# Reading the interface of a minibinder for a PqqD family chaperone

The starting design is an 80-residue helical minibinder that lays its first two helices, and the loop between them, against a PqqD family peptide modification chaperone from Nocardioides yefusunii. All structures and outcomes here are computed, and no affinity has been measured.

Target sequence: MSNAADAPLPAAPAAGSGALSHSPDVAHTSVDPSGRHALVDLSSPSTPPRILAGPAAVIWECVDGSRDRAAVVAAVADEVGLSPDEVRDDVEGFVGELLGLGLLREGPA

Starting binder: MSEGEEILAELVEILIHLYLDEPEKYPKIAKVMKEKVKKAGKSDSEKVRRIAERLRDFLENGKPEEIVEFGKEVLKELSQ

In silico complex, binder last:
């Protein structure tokens, strides 16, 4: 039962257990009344603004600087009315993507 | 509304909201947004080029506290 199919996603930055926060190099704001978020990476002038909508915006908003990955999963689940198990893969995948882009930071526990 | 007008309107809306939420970051925001406006202003539309030039000038030389009123004027002009 070699577990190459079970291999973790190594592209994620160092797995931390600490709180997630928005990078200080990212300016962000709500646009429109319904919770879309615009992110502008101040360290990358050539990158277009990123617009987060729907579940992606919820994930971004649930990162408040005090929540580790599991707490963000729980907060998103609570916000959308699902169990943590139902959203975990999507939330962790998107958090990992944002960490890889430098839009989030993850501290020590 | 043309593609160039839509891009400029989106950039202006974002700029206004960013200033209201994080005014202390305005110098860096203005620098980054000026480059995006420059790209959008490379348009066949004389209206888009003119408005992009005004917006770039504001980002370079304007007073940050005037961005909301200026931005609303730009959005109105783009909608005409």
């Amino acid at each position: 039962m070699s577990n190459a199919a079970d291999a973790p996603l190594p592209a994620a930055p160092a797995a931390g257990s600490g709180a997630l926060s928005h990078s200080p190099d990212v300016a962000h704001t709500s646009v429109d009344p319904s919770g879309r978020h615009a992110l502008v990476d101040l360290s990358s002038p050539s990158t277009p603004p990123r617009i987060l909508a729907g579940p992606a915006a919820v994930i971004w908003e649930c990162v408040d600087g005090s929540r580790d990955r599991a707490a963000v999963v729980a907060a998103v689940a609570d916000e959308v009315g699902l169990s943590p198990d139902e959203v975990r893969d999507d939330v962790e995948g998107f958090v990992g993507e944002l960490l890889g882009l430098g839009l989030l930071r993850e501290g020590p526990a | 509304m043309s593609e160039g007008e839509e891009i400029l309107a989106e950039l202006v809306e974002i700029l206004i909201h960013l200033y209201l939420d994080e005014p202390e970051k305005y110098p860096k925001i203005a620098k980054v947004m000026k480059e995006k406006v420059k790209k959008a202003g490379k348009s066949d539309s004389e209206k888009v080029r003119r408005i992009a030039e005004r917006l770039r000038d504001f980002l370079e030389n304007g007073k940050p506290e005037e961005i909301v009123e200026f931005g609303k004027e730009v959005l109105k002009e783009l909608s005409q």

On the binder's first helix, L11 touches target P49, I14 touches A38 and P49, and L18 lies over A27, H28, T29 and V40. Binder H17 and D21 hydrogen-bond to target T29, while loop residues E22 and K25 bond to the target backbone nearby. On the second helix, I29 meets target A27, K28 and V32 rest on L42, and K36 reaches the loop running from P45 to P49.

Every mutation is in the binder and is made on the current lead, the best design so far.

## Trial 1: D21N and K28Y

Binder D21 hydrogen-bonds to target T29, and K28 leans on target L42. What happens when they become asparagine and tyrosine together?

The variant scores below the starting design, which remains the current lead. It has no reliable pose from which to read contacts, and the pairing leaves open which mutation is responsible.

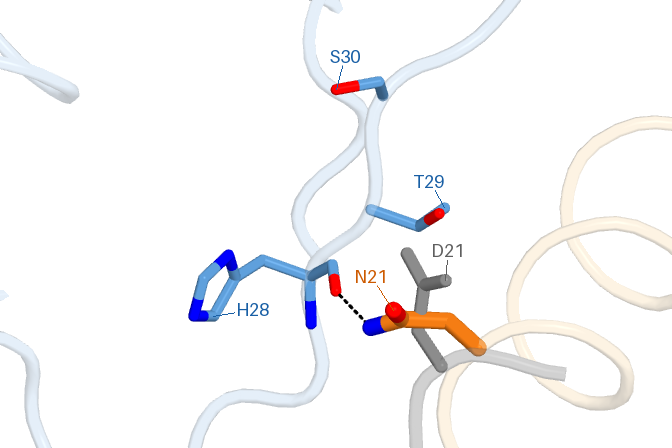
D21N beside target H28, T29 and S30, with the old side chain in gray, the new one in orange and target residues in blue. The close-ups each come from a single predicted structure, whose polar contacts are dashed; the discussion ignores those that don't recur across predictions.

## Trial 2: V48I

Binder V48, in the third helix, has no lasting contact with the target. Does one more methyl group matter here?

The mutation is predicted to be neutral and is not kept. Isoleucine also stays clear of the target, as expected for a conservative change away from the interface.

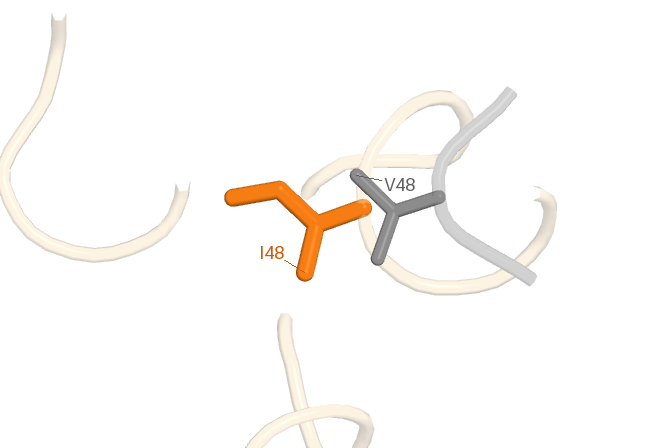
V48I, with no target residue near enough to be drawn.

## Trial 3: E35Y

Binder E35, in the second helix, only grazes target P45. How does an aromatic ring fare in its place?

It scores about level with the current lead and is set aside. Tyrosine does lie against target P45 and S46, but extra contact at this edge of the site apparently adds little.

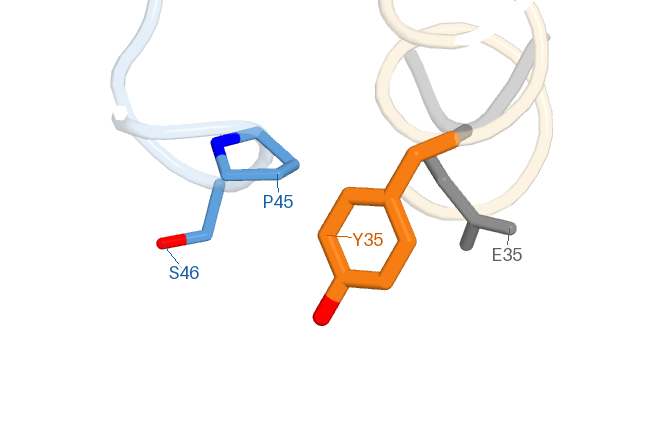
E35Y with target P45 and S46.

## Trial 4: K36R

Binder K36 hydrogen-bonds to the backbone of target P45 and T47 and rests on P49. What does arginine, with the same charge, do here?

Predicted affinity is essentially unchanged, so lysine stays. Arginine retains the T47 bond, gives up the one to P45, and covers both P48 and P49. Elsewhere, binder E10 forms a salt bridge with the target's own R36. These gains and losses may roughly cancel.

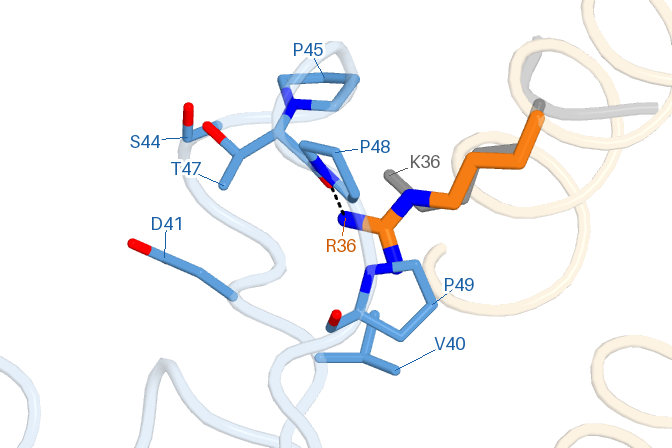
K36R among target V40, D41, S44, P45, T47, P48 and P49.

## Trial 5: K36I

Isoleucine can make neither of the bonds from binder K36 to the backbone of target P45 and T47. How does it compare with lysine?

The variant is expected to be a stronger binder and becomes the current lead. I36 sits against target P48 and P49, and binder V32 now reaches target V40. Proline rings offer a nonpolar surface, so a plausible explanation is that an uncharged side chain covers it without the cost of stripping water from a charge.

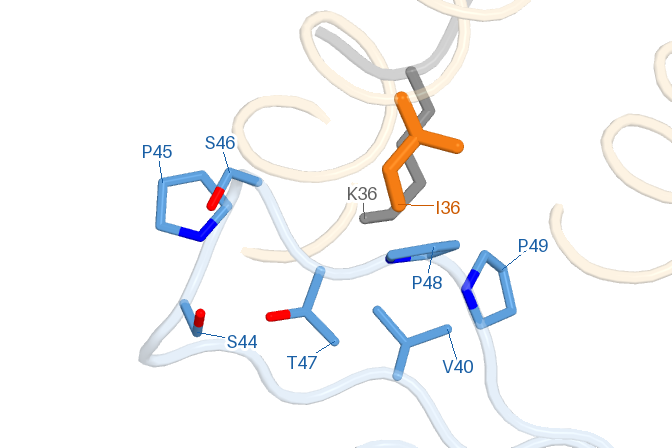
K36I among target V40, S44, P45, S46, T47, P48 and P49.

## Trial 6: E13L

Binder E13, in the first helix, lies near target D32, another negative charge. What follows from replacing it with leucine?

The result is a tie by the score, and the mutation is dropped. L13 finds no consistent partner, and binder H17 loses a hydrogen bond that it makes to the target S30 backbone in the current lead. Either the repulsion is mild or that loss offsets its removal.

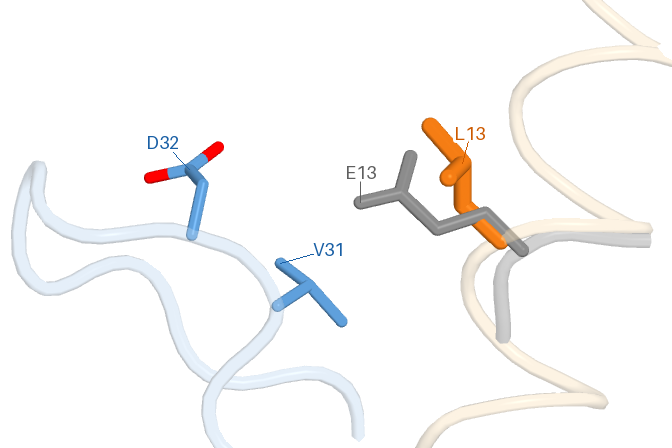
E13L near target V31 and D32.

## Trial 7: E10R and E22M

In the current lead, binder E10 brushes target R36 and I51, and E22 has only marginal contact with V26, A27 and H28. How do arginine and methionine fare in these respective places?

Together they are predicted to be neutral, and neither is kept. R10 brings a positive charge close to target R36, while M22 settles on A27 and H28. Repulsion may cancel better packing, or both changes may simply matter little.

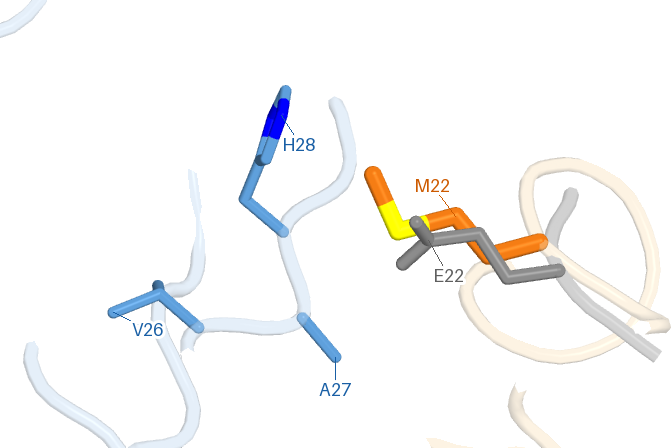
E22M with target V26, A27 and H28.

## Trial 8: E13K

Lysine reverses the charge of binder E13, which still sits near target D32. Which way does the prediction move?

Predicted affinity decreases, and the current lead stands. K13 forms no stable contact with D32 or any other target residue, so placing opposite charges nearby does not guarantee a salt bridge. The contacts do not explain the decline itself.

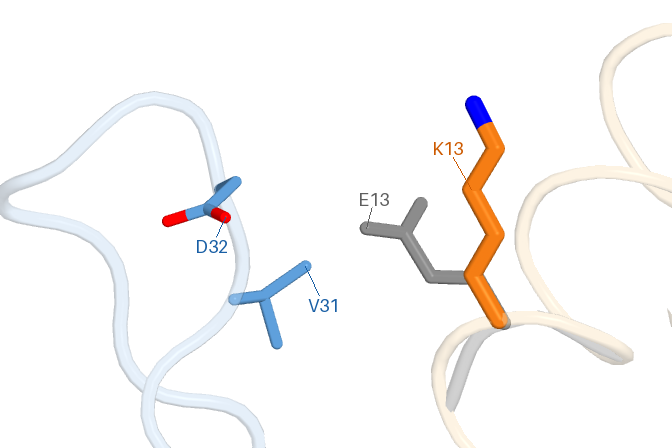
E13K near target V31 and D32.

## Trial 9: E13L and H17K

Binder H17 rests on target T29 and bonds to the S30 backbone, while E13 neighbors target D32. What happens when H17K accompanies E13L?

The pair is inferior by the score and is discarded. L13 again has no steady partner. K17 still touches T29 but lacks the S30 bond, and binder K25 gains a bond to the target V26 backbone. Since E13L alone is neutral, H17K is the likely cause. The S30 bond also disappears with E13L alone, so lysine's length or charge may be the greater problem.

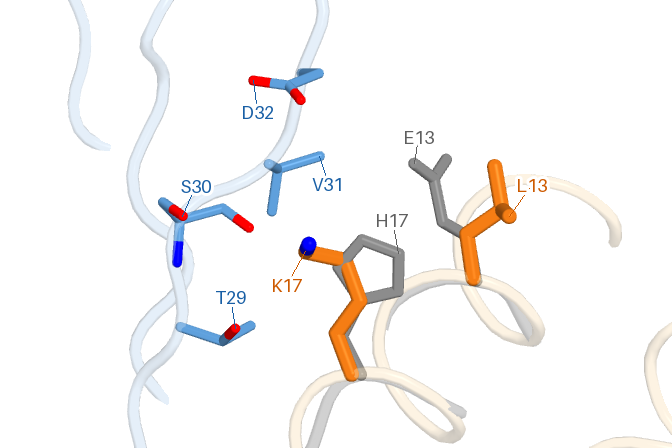
H17K and E13L with target T29, S30, V31 and D32.

## Trial 10: E22M and V32Q

Binder E22 skims target V26, A27 and H28, while V32 nestles against V40, L42 and P45. How does the site respond to methionine at 22 and glutamine at 32?

This variant scores far below the current lead and is not kept. No dependable pose emerges. Suspicion falls on V32Q, which puts a longer, polar side chain on a hydrophobic patch, because E22M is tolerated alongside E10R. Neither mutation is tested alone, however.

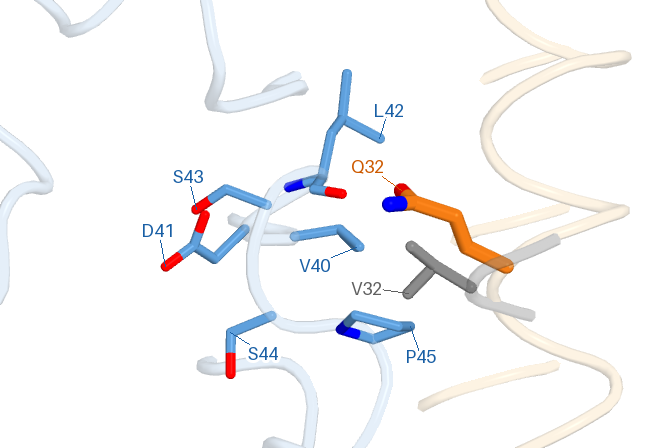
V32Q with target V40, D41, L42, S43, S44 and P45.

## Trial 11: K25I

Binder K25 reaches from the loop to hydrogen-bond with the target P24 backbone and also lies on L42. What does isoleucine do in this setting?

The mutation is predicted to be deleterious, so lysine stays. I25 only just reaches target A27 and L42, the P24 bond is gone, and binder I29 loses its contact with A27. Lysine probably suits this spot because its long chain can pack while its tip bonds.

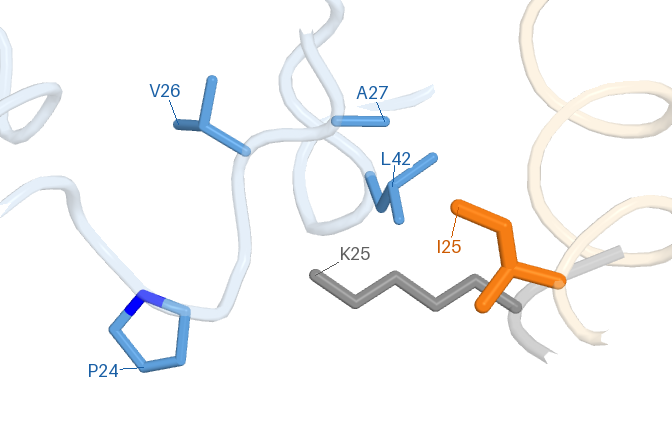
K25I with target P24, V26, A27 and L42.

## Trial 12: L18M

Binder L18 lies at the center of the site, on target A27, H28, T29 and V40. How does the more flexible methionine compare?

The variant is expected to be a weaker binder and is passed over. M18 keeps those neighbors and adds target A38, so the contacts alone do not account for the result. Leucine's branched shape may fit more snugly, with less motion to give up on binding.

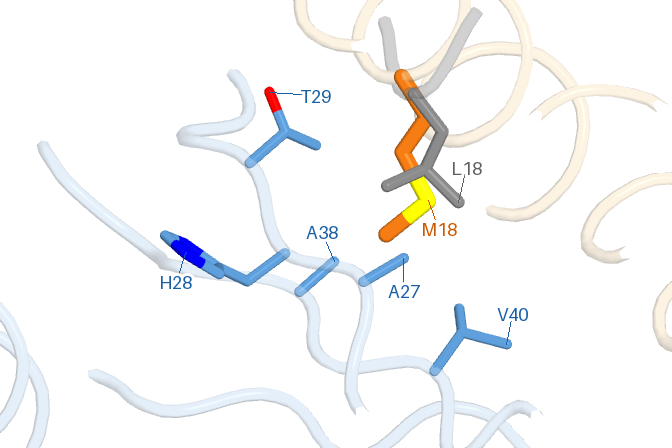
L18M with target A27, H28, T29, A38 and V40.

## Trial 13: E13K and I36Q

Binder E13 is near target D32, and I36 covers target P48 and P49. What comes of combining lysine at 13 with glutamine at 36?

Predicted affinity increases, and both mutations enter the current lead. Q36 keeps the proline contacts and hydrogen-bonds to the backbone of target P45, S46 and T47, while K13 still has no steady partner. Binder E22 now packs against target A27, and H17 loses its S30 bond.

This variant differs from the lower-scoring one in trial 8 only by I36Q, which points to glutamine as the source of the gain. It seems to combine the backbone bonding of lysine with the neutrality of isoleucine.

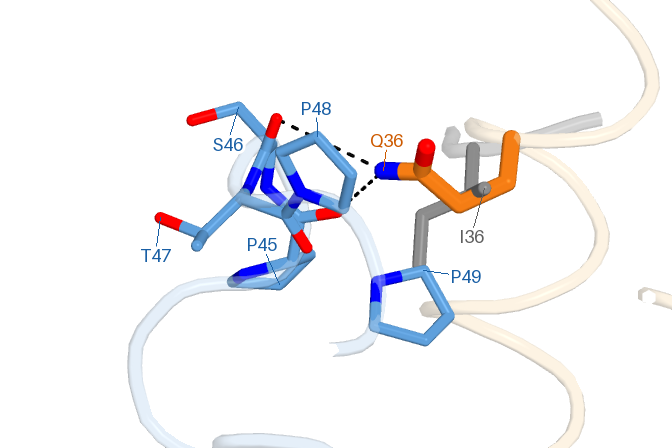
I36Q with target P45, S46, T47, P48 and P49.

## Trial 14: I29F

Binder I29, in the second helix, sits against the small target residue A27. What is the effect of a phenyl ring here?

The mutation is predicted to be strongly deleterious and is rejected. F29 touches target V40 and L42 as well as A27, but the whole binder shifts. Binder L11 and I14 leave target P49, I14 moves onto A27 and H28, and E6 replaces E10 in the salt bridge to target R36. The ring is probably too bulky for the original arrangement.

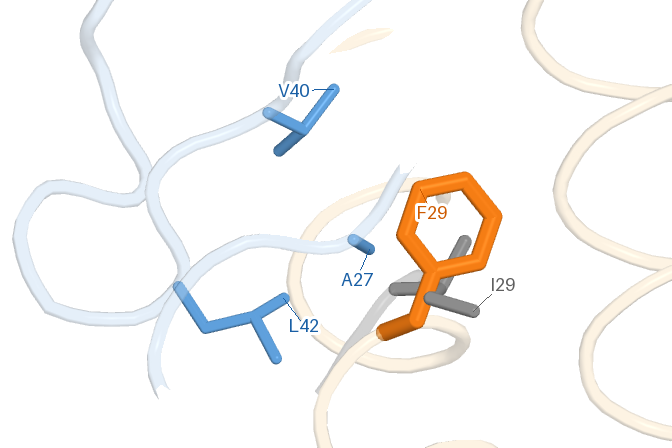
I29F with target A27, V40 and L42.

## Trial 15: E22R and M33A

Binder E22 rests on target A27, and M33 lightly touches target V40 and P49. How does the design fare with arginine at 22 and alanine at 33?

It is far inferior by the score, and neither mutation is retained. The prediction yields no trustworthy pose. The charge reversal may disturb the loop, or shortening M33 may remove support between the binder's helices, but this trial cannot separate the two.

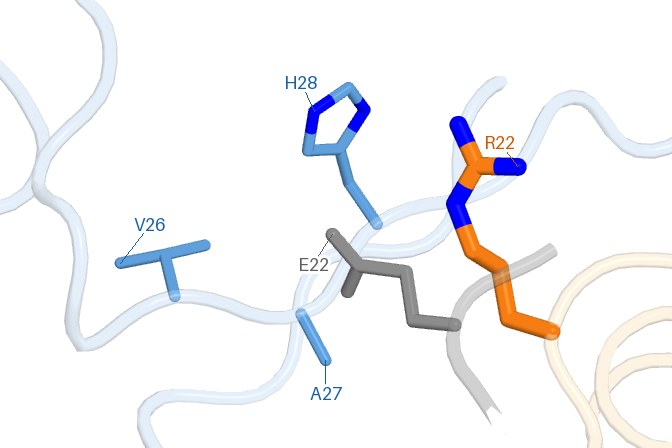
E22R with target V26, A27 and H28.

## Trial 16: D21N

Binder D21 still hydrogen-bonds to target T29. What does the similarly shaped asparagine do when introduced on its own?

Predicted affinity decreases sharply, so aspartate stays. As in trial 1, the binder cannot be placed with confidence. A carboxylate is a stronger hydrogen-bond acceptor than an amide, and the interaction with T29 may depend on that. D21N could therefore be enough to explain the earlier result, leaving the effect of K28Y unknown.

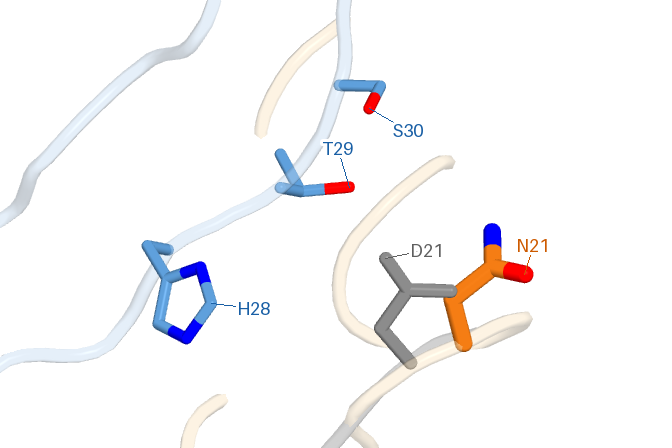
D21N, laid onto the earlier design's pose, with target H28, T29 and S30.

## Trial 17: H17N

In the current lead, binder H17 lies against target T29 and V31. How does asparagine perform here?

The variant scores above the current lead and takes its place. N17 keeps the T29 contact, gives up V31 and restores the hydrogen bond to the target S30 backbone. A short, neutral amide may meet this strand more comfortably than a histidine ring or the long, charged lysine of trial 9.

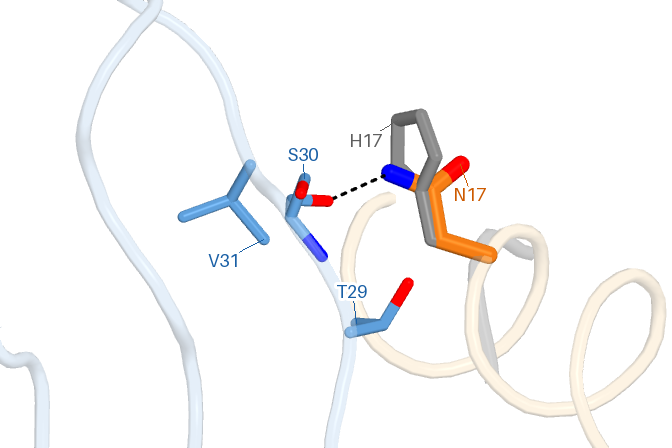
H17N with target T29, S30 and V31.

## Trial 18: V32L

Binder V32 contacts target V40, L42 and P45. What happens with leucine, also hydrophobic but one carbon larger?

The variant is expected to be a much weaker binder, and valine stays. No convincing pose is found. Both this leucine and the glutamine of trial 10 reach farther than valine, suggesting a tight space where hydrophobicity alone is not enough.

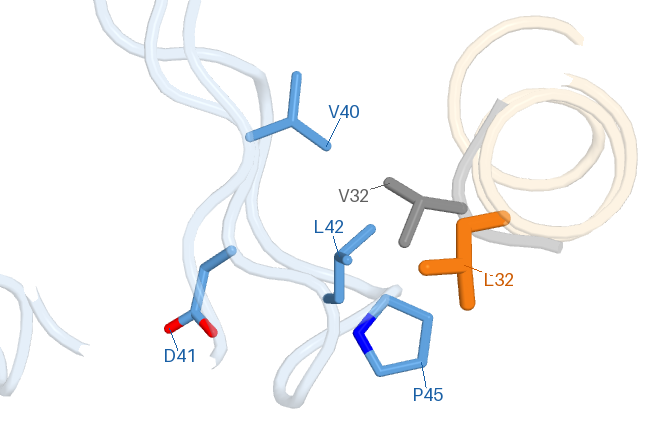
V32L with target V40, D41, L42 and P45.

## What this target wants from a binder

The best design is that of trial 17, which carries E13K, H17N and K36Q relative to the start. It scores far above the starting design, and its interface is predicted with confidence.

Final binder: MSEGEEILAELVKILINLYLDEPEKYPKIAKVMKEQVKKAGKSDSEKVRRIAERLRDFLENGKPEEIVEFGKEVLKELSQ

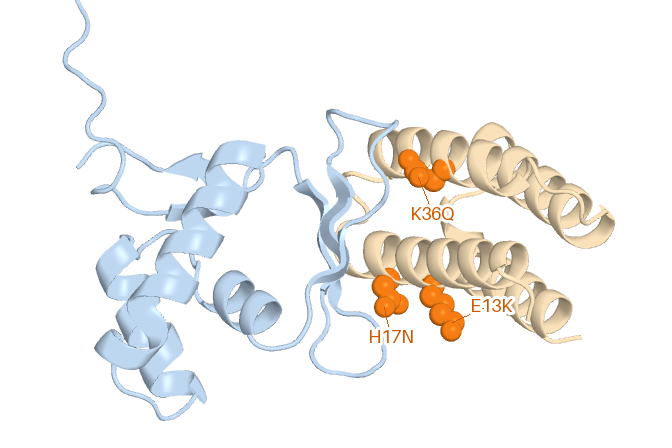
The final complex, with the target in pale blue, the binder in pale orange and the side chains that differ from the start as orange spheres.

The predictions favor a closely fitted aliphatic center: binder L18 over target A27, H28, T29 and V40, I29 on A27, and V32 against V40, L42 and P45. Binder L11 and I14 extend this surface to target P49, though neither is varied here.

Around that center, they favor polar side chains with the right reach. Binder D21 supplies a carboxylate to target T29, N17 offers a short amide to the S30 backbone, and K25 stretches to the P24 backbone. Binder position 36 does best uncharged, especially as a glutamine that both covers target P48 and P49 and bonds to the backbone from P45 to T47. Binder K13 is carried along with no evidence of a benefit of its own.

The predictions argue against enlarging binder positions 29 or 32, exchanging L18 for methionine, neutralizing D21, replacing K25 with a shorter nonpolar residue, or putting lysine at 17. Extra contacts are a poor guide by themselves, since Y35, M18 and F29 all touch more of the target and none improves predicted binding.